Substitutions in a minibinder against a pectinesterase inhibitor domain

The starting design was an 88-residue minibinder that laid its first and third helices against a pectinesterase inhibitor domain-containing protein from a legume of the IRL clade. Nothing here was measured: every structure and every effect on binding is a computed prediction.

Target sequence: MVDIIKSKANTTLNKINQLIKGKQEPNQKEALNSCAGRYKAILVADVPKSVAALKQGDPKFAEDGANDAAVEANTCENGFKGKSPLSDQNIAMHDVAAITAAIVKQLL

Starting binder sequence: LIDNLNTLESILKRFIYGINKVTKPSIAKQAADVKSGIEKELSIVRSVKSDAKKGKISDADTLKKIRASAMRLLVLGDQAVRLQDANN

The predicted pose of the binder on its target:
Amino acid sequence: MVDIIKSKANTTLNKINQLIKGKQEPNQKEALNSCAGRYKAILVADVPKSVAALKQGDPKFAEDGANDAAVEANTCENGFKGKSPLSDQNIAMHDVAAITAAIVKQLL
Amino acid sequence: LIDNLNTLESILKRFIYGINKVTKPSIAKQAADVKSGIEKELSIVRSVKSDAKKGKISDADTLKKIRASAMRLLVLGDQAVRLQDANN
């Protein structure tokens, strides 16, 4: 599950970078830049935290990494104030992150 | 511990539901293999739940089996979601 979070974050970041290169309204471009930072945080912080925690046998920090990824996706979506071009990506990230956190919390 | 086994069963069924939506011929064998792995895990969970309800296994052994199934579920779930993504 953590590997799929990483994969979806890479794919979404690639789409964000493509949209940023296109013609965007200033408020849309600002929201896209914020999302790029959030999805990068998933890759450089949330995923490594979850991987390290599972290797060390400490599921609480794996849960925290997955929950943080879900929050990043939701915050990205909300930044567009109902006009998101990333809703499918943000929903997919939130859903895989939330079910990962639930598995760790309830079963480990 | 029965609640944990019920949770495992529910999540495994959710992944079966998702993998059943794979229609792309190029990944059909991979989807069948992943589905088979999830169905095997579901059978294990159901057997553990039956044994636990009958008092045939200790709480310590039941918990050990729950944790092992949860670790396999993290791997199987990754495989299932990758195939669902590839189908789209």
């Amino acid at each position: 599950m953590v590997d799929i979070i990483k994969s979806k974050a890479n794919t979404t970041l690639n789409k964000i970078n493509q949209l940023i290169k296109g013609k965007q309204e200033p408020n849309q471009k600002e929201a896209l830049n914020s999302c790029a930072g959030r999805y990068k945080a998933i890759l450089v912080a949330d995923v490594p935290k979850s991987v390290a925690a599972l290797k060390q046998g400490d599921p609480k920090f794996a849960e925290d990494g997955a929950n943080d990824a879900a929050v990043e996706a939701n915050t990205c979506e909300n930044g567009f104030k109902g006009k998101s071009p990333l809703s499918d990506q943000n929903i997919a990230m939130h859903d895989v992150a939330a079910i990962t956190a639930a598995i760790v919390k309830q079963l480990l | 511990l029965i609640d944990n086994l019920n949770t495992l069963e529910s999540i495994l069924k959710r992944f079966i539901y998702g993998i059943n939506k794979v229609t792309k011929p190029s990944i059909a064998k991979q989807a069948a293999d992943v589905k088979s792995g999830i169905e095997k895990e579901l059978s294990i969970v159901r057997s553990v739940k039956s044994d636990a309800k009958k008092g045939k296994i200790s709480d310590a052994d039941t918990l050990k089996k729950i944790r092992a199934s949860a670790m396999r579920l993290l791997v199987l779930g990754d495989q299932a979601v990758r195939l669902q993504d590839a189908n789209n």

The binder covered a mostly helical site that included both ends of the target chain. From binder helix 1, N4 hydrogen-bonded to the backbone of target Q106, T7 and L8 rested on L107, R14 lay against I99, and F15 met M1. From helix 3, A70 and M71 covered the target's terminal leucines, while L73 and L74 shared target I103. Farther along, binder L74, D78, V81 and R82 gathered around the first few residues of the target, and D85 formed a salt bridge with target K8. This design served as the parent sequence, the best so far, until a mutant displaced it.

The first mutant carried A70L, at a helix 3 alanine that sat against target L107 and L108. Predicted binding was much weaker. The complex could not be modelled reliably, so there were no new contacts to read, but the methyl group had probably occupied a space too tight for leucine.

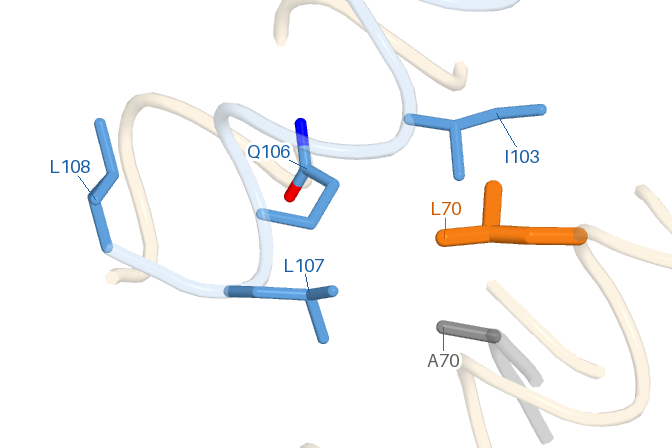
A70L is shown with target I103, Q106, L107 and L108, with the old side chain in gray, the new one in orange and the target's residues in blue. Dashes in these pictures mark polar contacts in a single prediction; the description keeps to bonds found in a majority of the models.

L8R replaced the helix 1 leucine that leaned on target L107. The calculation strongly disfavored it and gave no trustworthy placement for the binder. A likely reason is that arginine traded a leucine-to-leucine contact for a charged group, which is costly to withdraw from water beside a nonpolar surface.

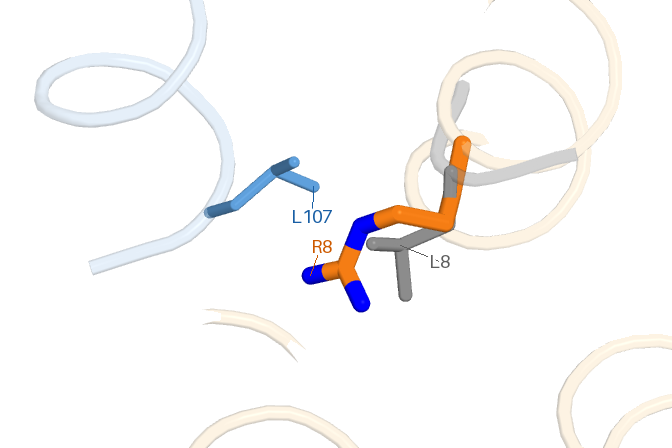
L8R is overlaid on the parent's pose, next to target L107.

In L8W, the same leucine against target L107 became tryptophan. This was a far poorer predicted binder than the parent sequence, and its position on the target was uncertain. Since tryptophan is largely nonpolar, hydrophobicity alone did not seem to be enough at position 8; the size and shape of leucine may have mattered too.

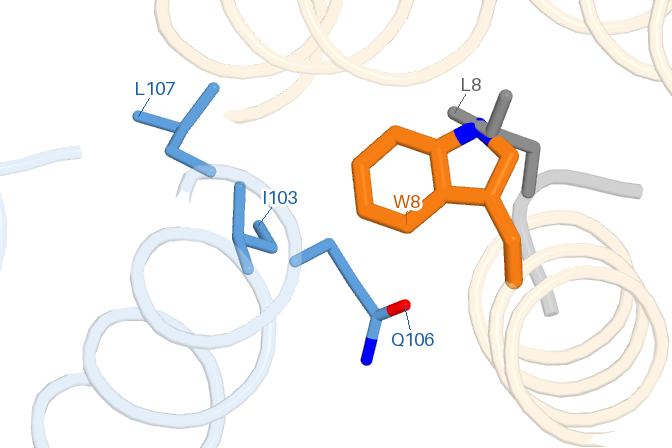
L8W is shown with target I103, Q106 and L107.

D78K reversed the charge of a helix 3 aspartate that hydrogen-bonded to the backbone of target I4 and lay against target D3, another acid. The substitution was expected to reduce affinity sharply, and no dependable complex emerged. Any relief of charge repulsion was apparently outweighed, perhaps because a carboxylate can accept a hydrogen bond from a backbone NH and the lysine side chain cannot.

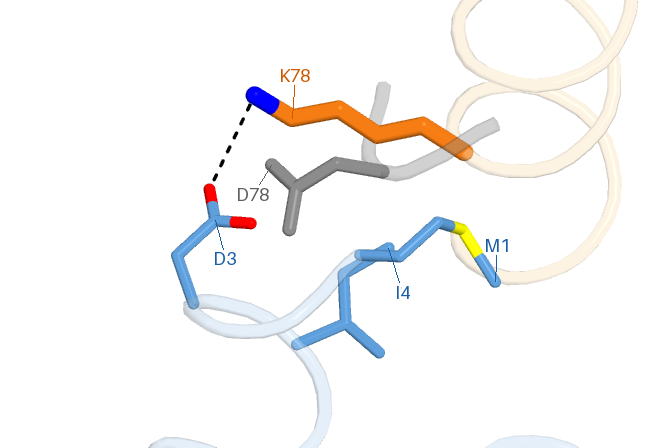
D78K is shown beside target M1, D3 and I4.

L74H altered a helix 3 leucine that contacted target M1 and I103 and made a main-chain hydrogen bond with the backbone of M1. Predicted binding became far weaker, with no well-defined arrangement of the two chains. Histidine has the same backbone groups to offer, so the more plausible trouble was a polar ring placed between two hydrophobic side chains.

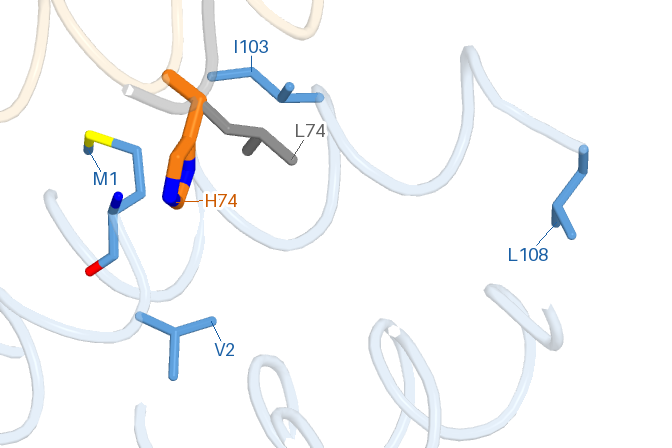
L74H is shown among target M1, V2, I103 and L108.

Near the start of helix 1, N4Y replaced the asparagine that hydrogen-bonded to the backbone of target Q106. It was heavily disfavored by the calculation. The model was too uncertain to show where the tyrosine went, though a rigid ring with a distant hydroxyl would probably struggle to reproduce the bond made by the amide.

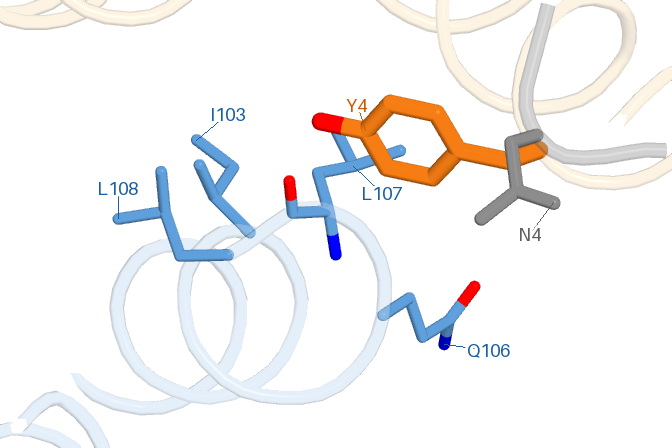
N4Y is superimposed on the parent's pose, with target I103, Q106, L107 and L108.

A70M put a long, flexible side chain in place of the alanine beside target L107 and L108. The mutant was a much poorer predicted binder and lacked a reliable docking. With branched leucine and unbranched methionine faring alike, the simplest reading is that position 70 had little room to spare.

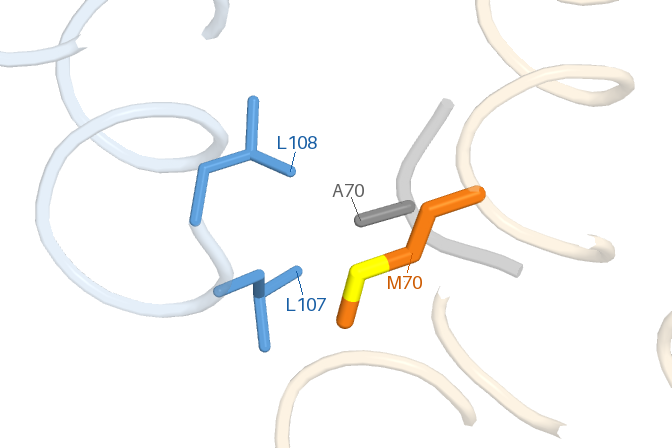
A70M is laid over the parent's pose, alongside target L107 and L108.

G77H added a side chain to a helix 3 glycine that only grazed target M1. This was expected to reduce affinity greatly, and the binding geometry was left unresolved. Glycine is usually a poor helix former, but here its lack of a side chain may have let the helix approach the target closely.

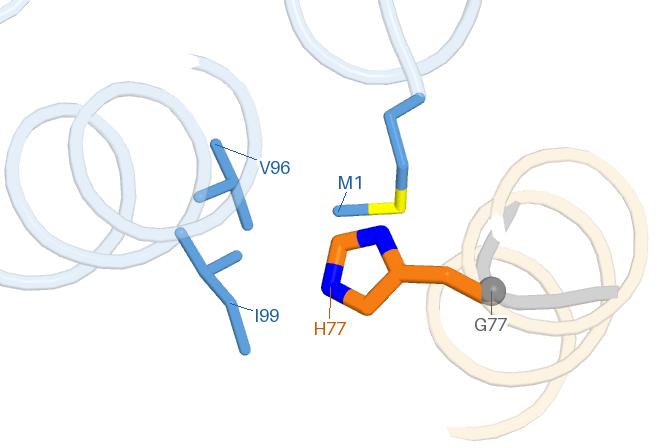
G77H is placed on the parent's pose, with target M1, V96 and I99.

R82F exchanged an arginine late in helix 3, which hydrogen-bonded to the backbone of target D3 and rested on I4, for phenylalanine. Predicted binding was stronger, and this mutant became the parent sequence. The ring itself only brushed target I4, and binder F15 eased away from M1. Binder D78, however, gained hydrogen bonds to the backbone of target M1 and D3, along with packing against M1. The benefit therefore looked indirect: removing the arginine may have let the aspartate, one turn away, settle against the target's amino terminus.

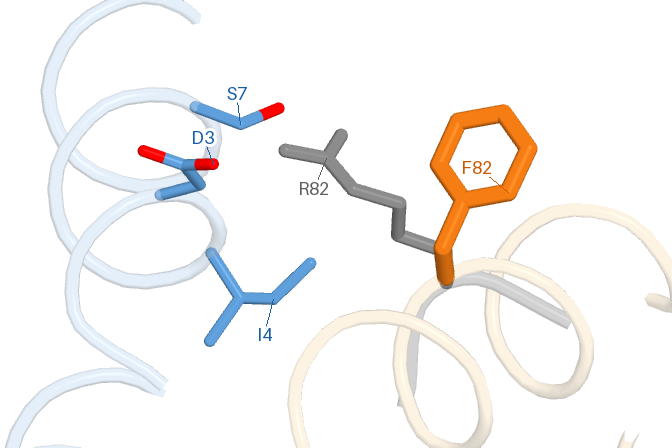
R82F is shown with target D3, I4 and S7.

On that background, L74Y replaced the leucine that now touched target M1, L54 and I103 and retained its main-chain bond to M1. The calculation disfavored it, though less severely than the histidine tried earlier. Tyrosine kept those three packing partners, added target V104 and hydrogen-bonded to the backbone of V2, but the bond to M1 disappeared. Elsewhere, binder T7 and L8 moved from target L107 to Q106, N4 gained a hydrogen bond to Q106, and R67 lost its contact with L108. The larger ring may have displaced the target's amino terminus at a cost the added contacts did not repay.

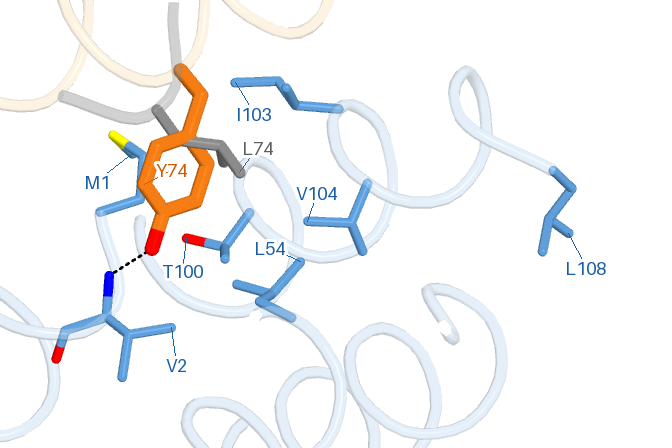
L74Y is shown among target M1, V2, L54, T100, I103, V104 and L108.

L74I swapped the same leucine, lodged among target M1, L54 and I103, for its isomer. Predicted binding was far weaker, and no credible complex was obtained. Isoleucine branches closer to the backbone, which could crowd the main-chain bond to M1. Taken with histidine and tyrosine, it suggested that this pocket selected for the particular shape of leucine.

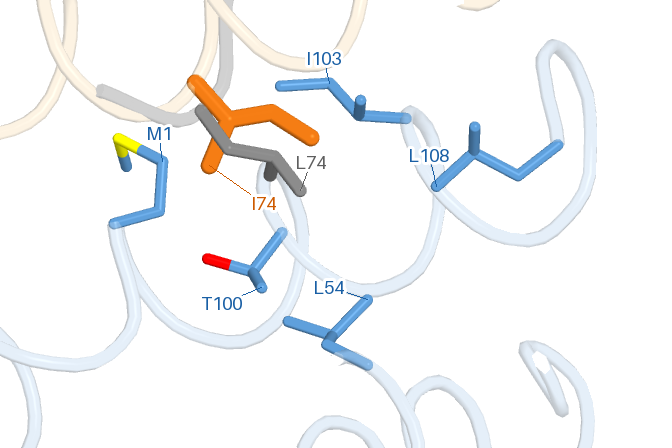
L74I is overlaid on the parent's pose, amid target M1, L54, T100, I103 and L108.

D85Y replaced the aspartate near the end of helix 3 that paired with target K8. The result was a much poorer predicted binder whose placement could not be trusted. Tyrosine cannot form that salt bridge, so the charge pair probably helped secure this edge of the interface.

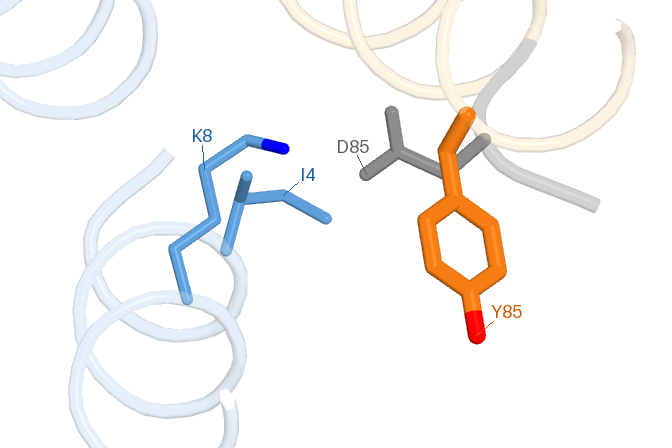
D85Y is shown next to target I4 and K8.

D78E added one methylene to the aspartate that now hydrogen-bonded to the backbone of target M1, D3 and I4. It was strongly disfavored by the calculation, which did not settle on a binding mode. Because the charge was unchanged, reach and flexibility are the likely explanation: the shorter side chain seemed to hold its carboxylate just where those backbone groups converged.

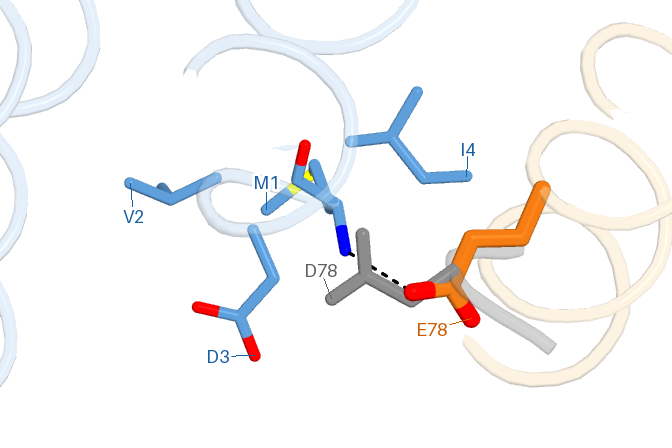
D78E is shown with target M1, V2, D3 and I4.

D78L put a nonpolar residue of similar shape in place of that aspartate, with its backbone bonds and its like-charged neighbor, target D3. A large reduction in affinity was expected, and the model offered no reliable contacts. Lysine, glutamate and leucine together pointed to precise hydrogen bonding as more important here than the nearby negative charge.

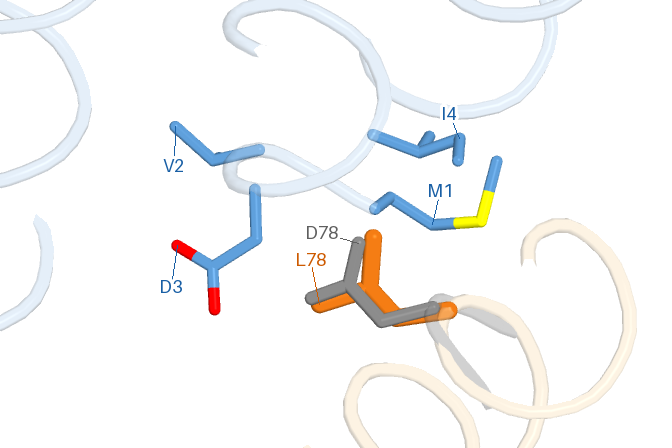
L78 from the D78L mutant is superimposed on the parent's pose, with target M1, V2, D3 and I4.

I66F enlarged a helix 3 isoleucine that made only glancing contact with target L107. Predicted binding was much weaker, and the binder's orientation was uncertain. So slight a contact does not explain the result; the ring may have collided with the target or disturbed the binder's own helical packing.

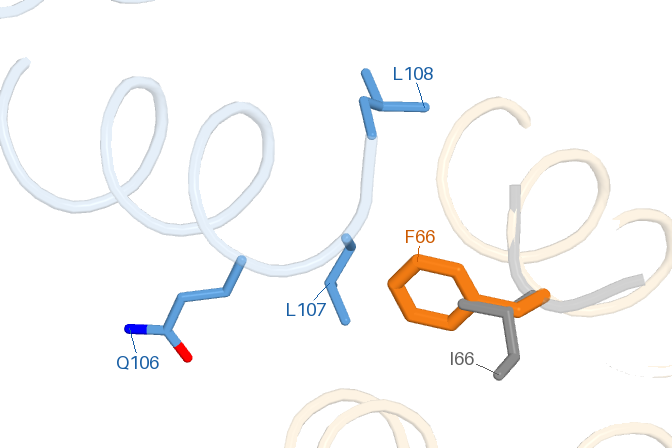
I66F is laid over the parent's pose, near target Q106, L107 and L108.

F15S removed the ring of a helix 1 phenylalanine that by then scarcely reached target M1. The mutant was a far poorer predicted binder, without a dependable model of the complex. Again the target contact accounts for little. The phenylalanine might have supported the binder's fold or sheltered neighboring hydrophobic contacts, neither of which a small polar serine would do well.

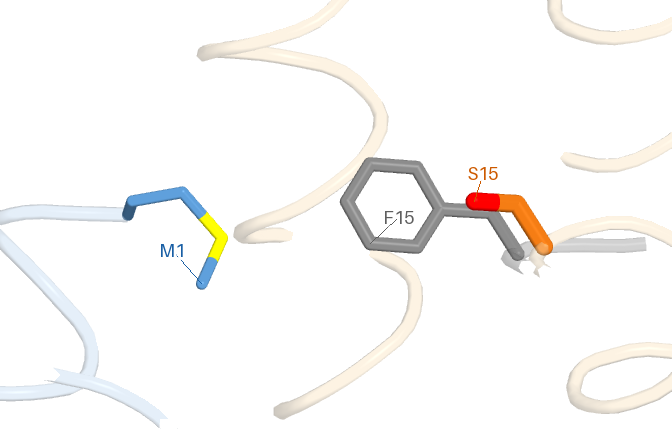
F15S is placed on the parent's pose, beside target M1.

R14F changed the adjacent helix 1 arginine, which lay at the very edge of contact with target I99. The calculation strongly favored it, and it joined R82F in the parent sequence. The phenylalanine packed against I99, plausibly giving that hydrophobic side chain a better partner than a flexible, charged one. Binder T7 and L8 shifted from target L107 to Q106, N4 gained a hydrogen bond to Q106, and R67 came off L108. The same rearrangement had accompanied the weaker predicted binding of L74Y, so the new packing on I99 was the more convincing source of the gain.

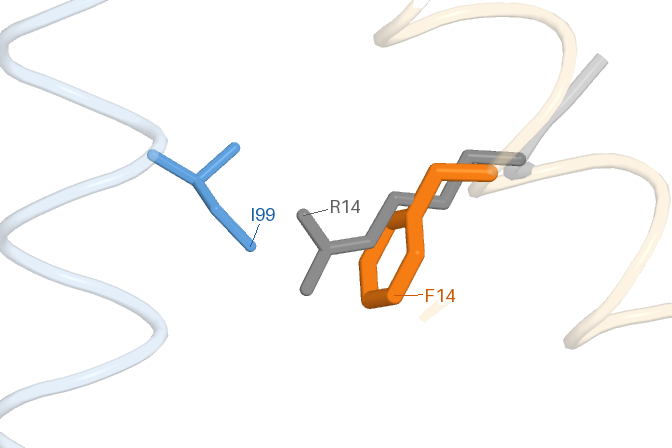
R14F is shown with target I99.

N4R replaced the helix 1 asparagine that was hydrogen-bonded to target Q106. The substitution was expected to enhance affinity and was kept. Arginine lay along Q106 and hydrogen-bonded to the backbone of both Q106 and L108, while binder F15 lost a contact with target I99. Unlike the tyrosine tried on the starting design, arginine combines a flexible reach with several hydrogen-bond donors, which probably suited the exposed oxygens at the target's carboxyl end.

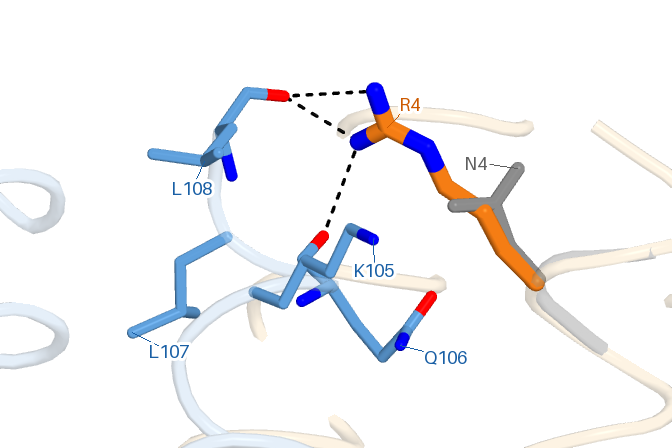
N4R is shown with target K105, Q106, L107 and L108.

The best design overall carried N4R, R14F and R82F. It was a far better predicted binder than the starting design, and its interface was modelled with confidence.

Final binder sequence: LIDRLNTLESILKFFIYGINKVTKPSIAKQAADVKSGIEKELSIVRSVKSDAKKGKISDADTLKKIRASAMRLLVLGDQAVFLQDANN

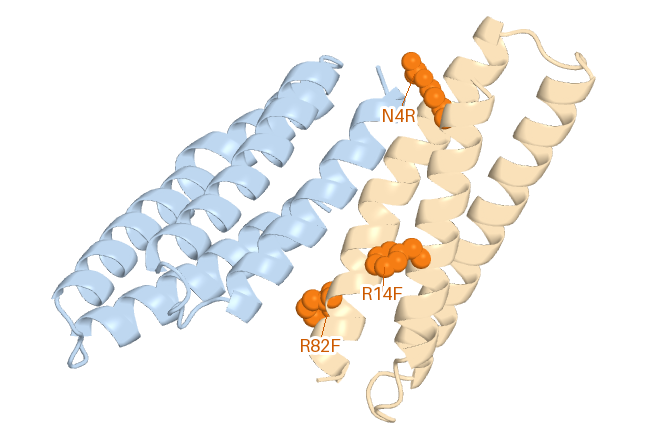
The whole final complex is shown with the target in pale blue, the binder in pale orange and the side chains introduced by N4R, R14F and R82F as orange spheres.

The predictions favored a binder that covered the target's hydrophobic patch, including M1, L54, I99, I103 and L107, and hydrogen-bonded to the backbone at both ends of its chain. On binder helix 1, that meant a long hydrogen-bond donor, arginine, at position 4, leucine at 8, phenylalanine at 14 against target I99, and the original phenylalanine at 15. On helix 3, it meant leucine at 74 in the central pocket, a short aspartate at 78 for the backbone of target M1, D3 and I4, and aspartate at 85 opposite target K8. Phenylalanine was preferred to arginine at 82, possibly because it left D78 free to engage.

The calculations argued against added bulk at binder positions 66, 70 and 77, against arginine or tryptophan at 8, and against tyrosine at 4 or 85 and serine at 15. Positions 74 and 78 appeared especially exacting: even leucine to isoleucine and aspartate to glutamate greatly weakened predicted binding, so the predictions favored preserving the exact shape of those side chains as well as their chemistry.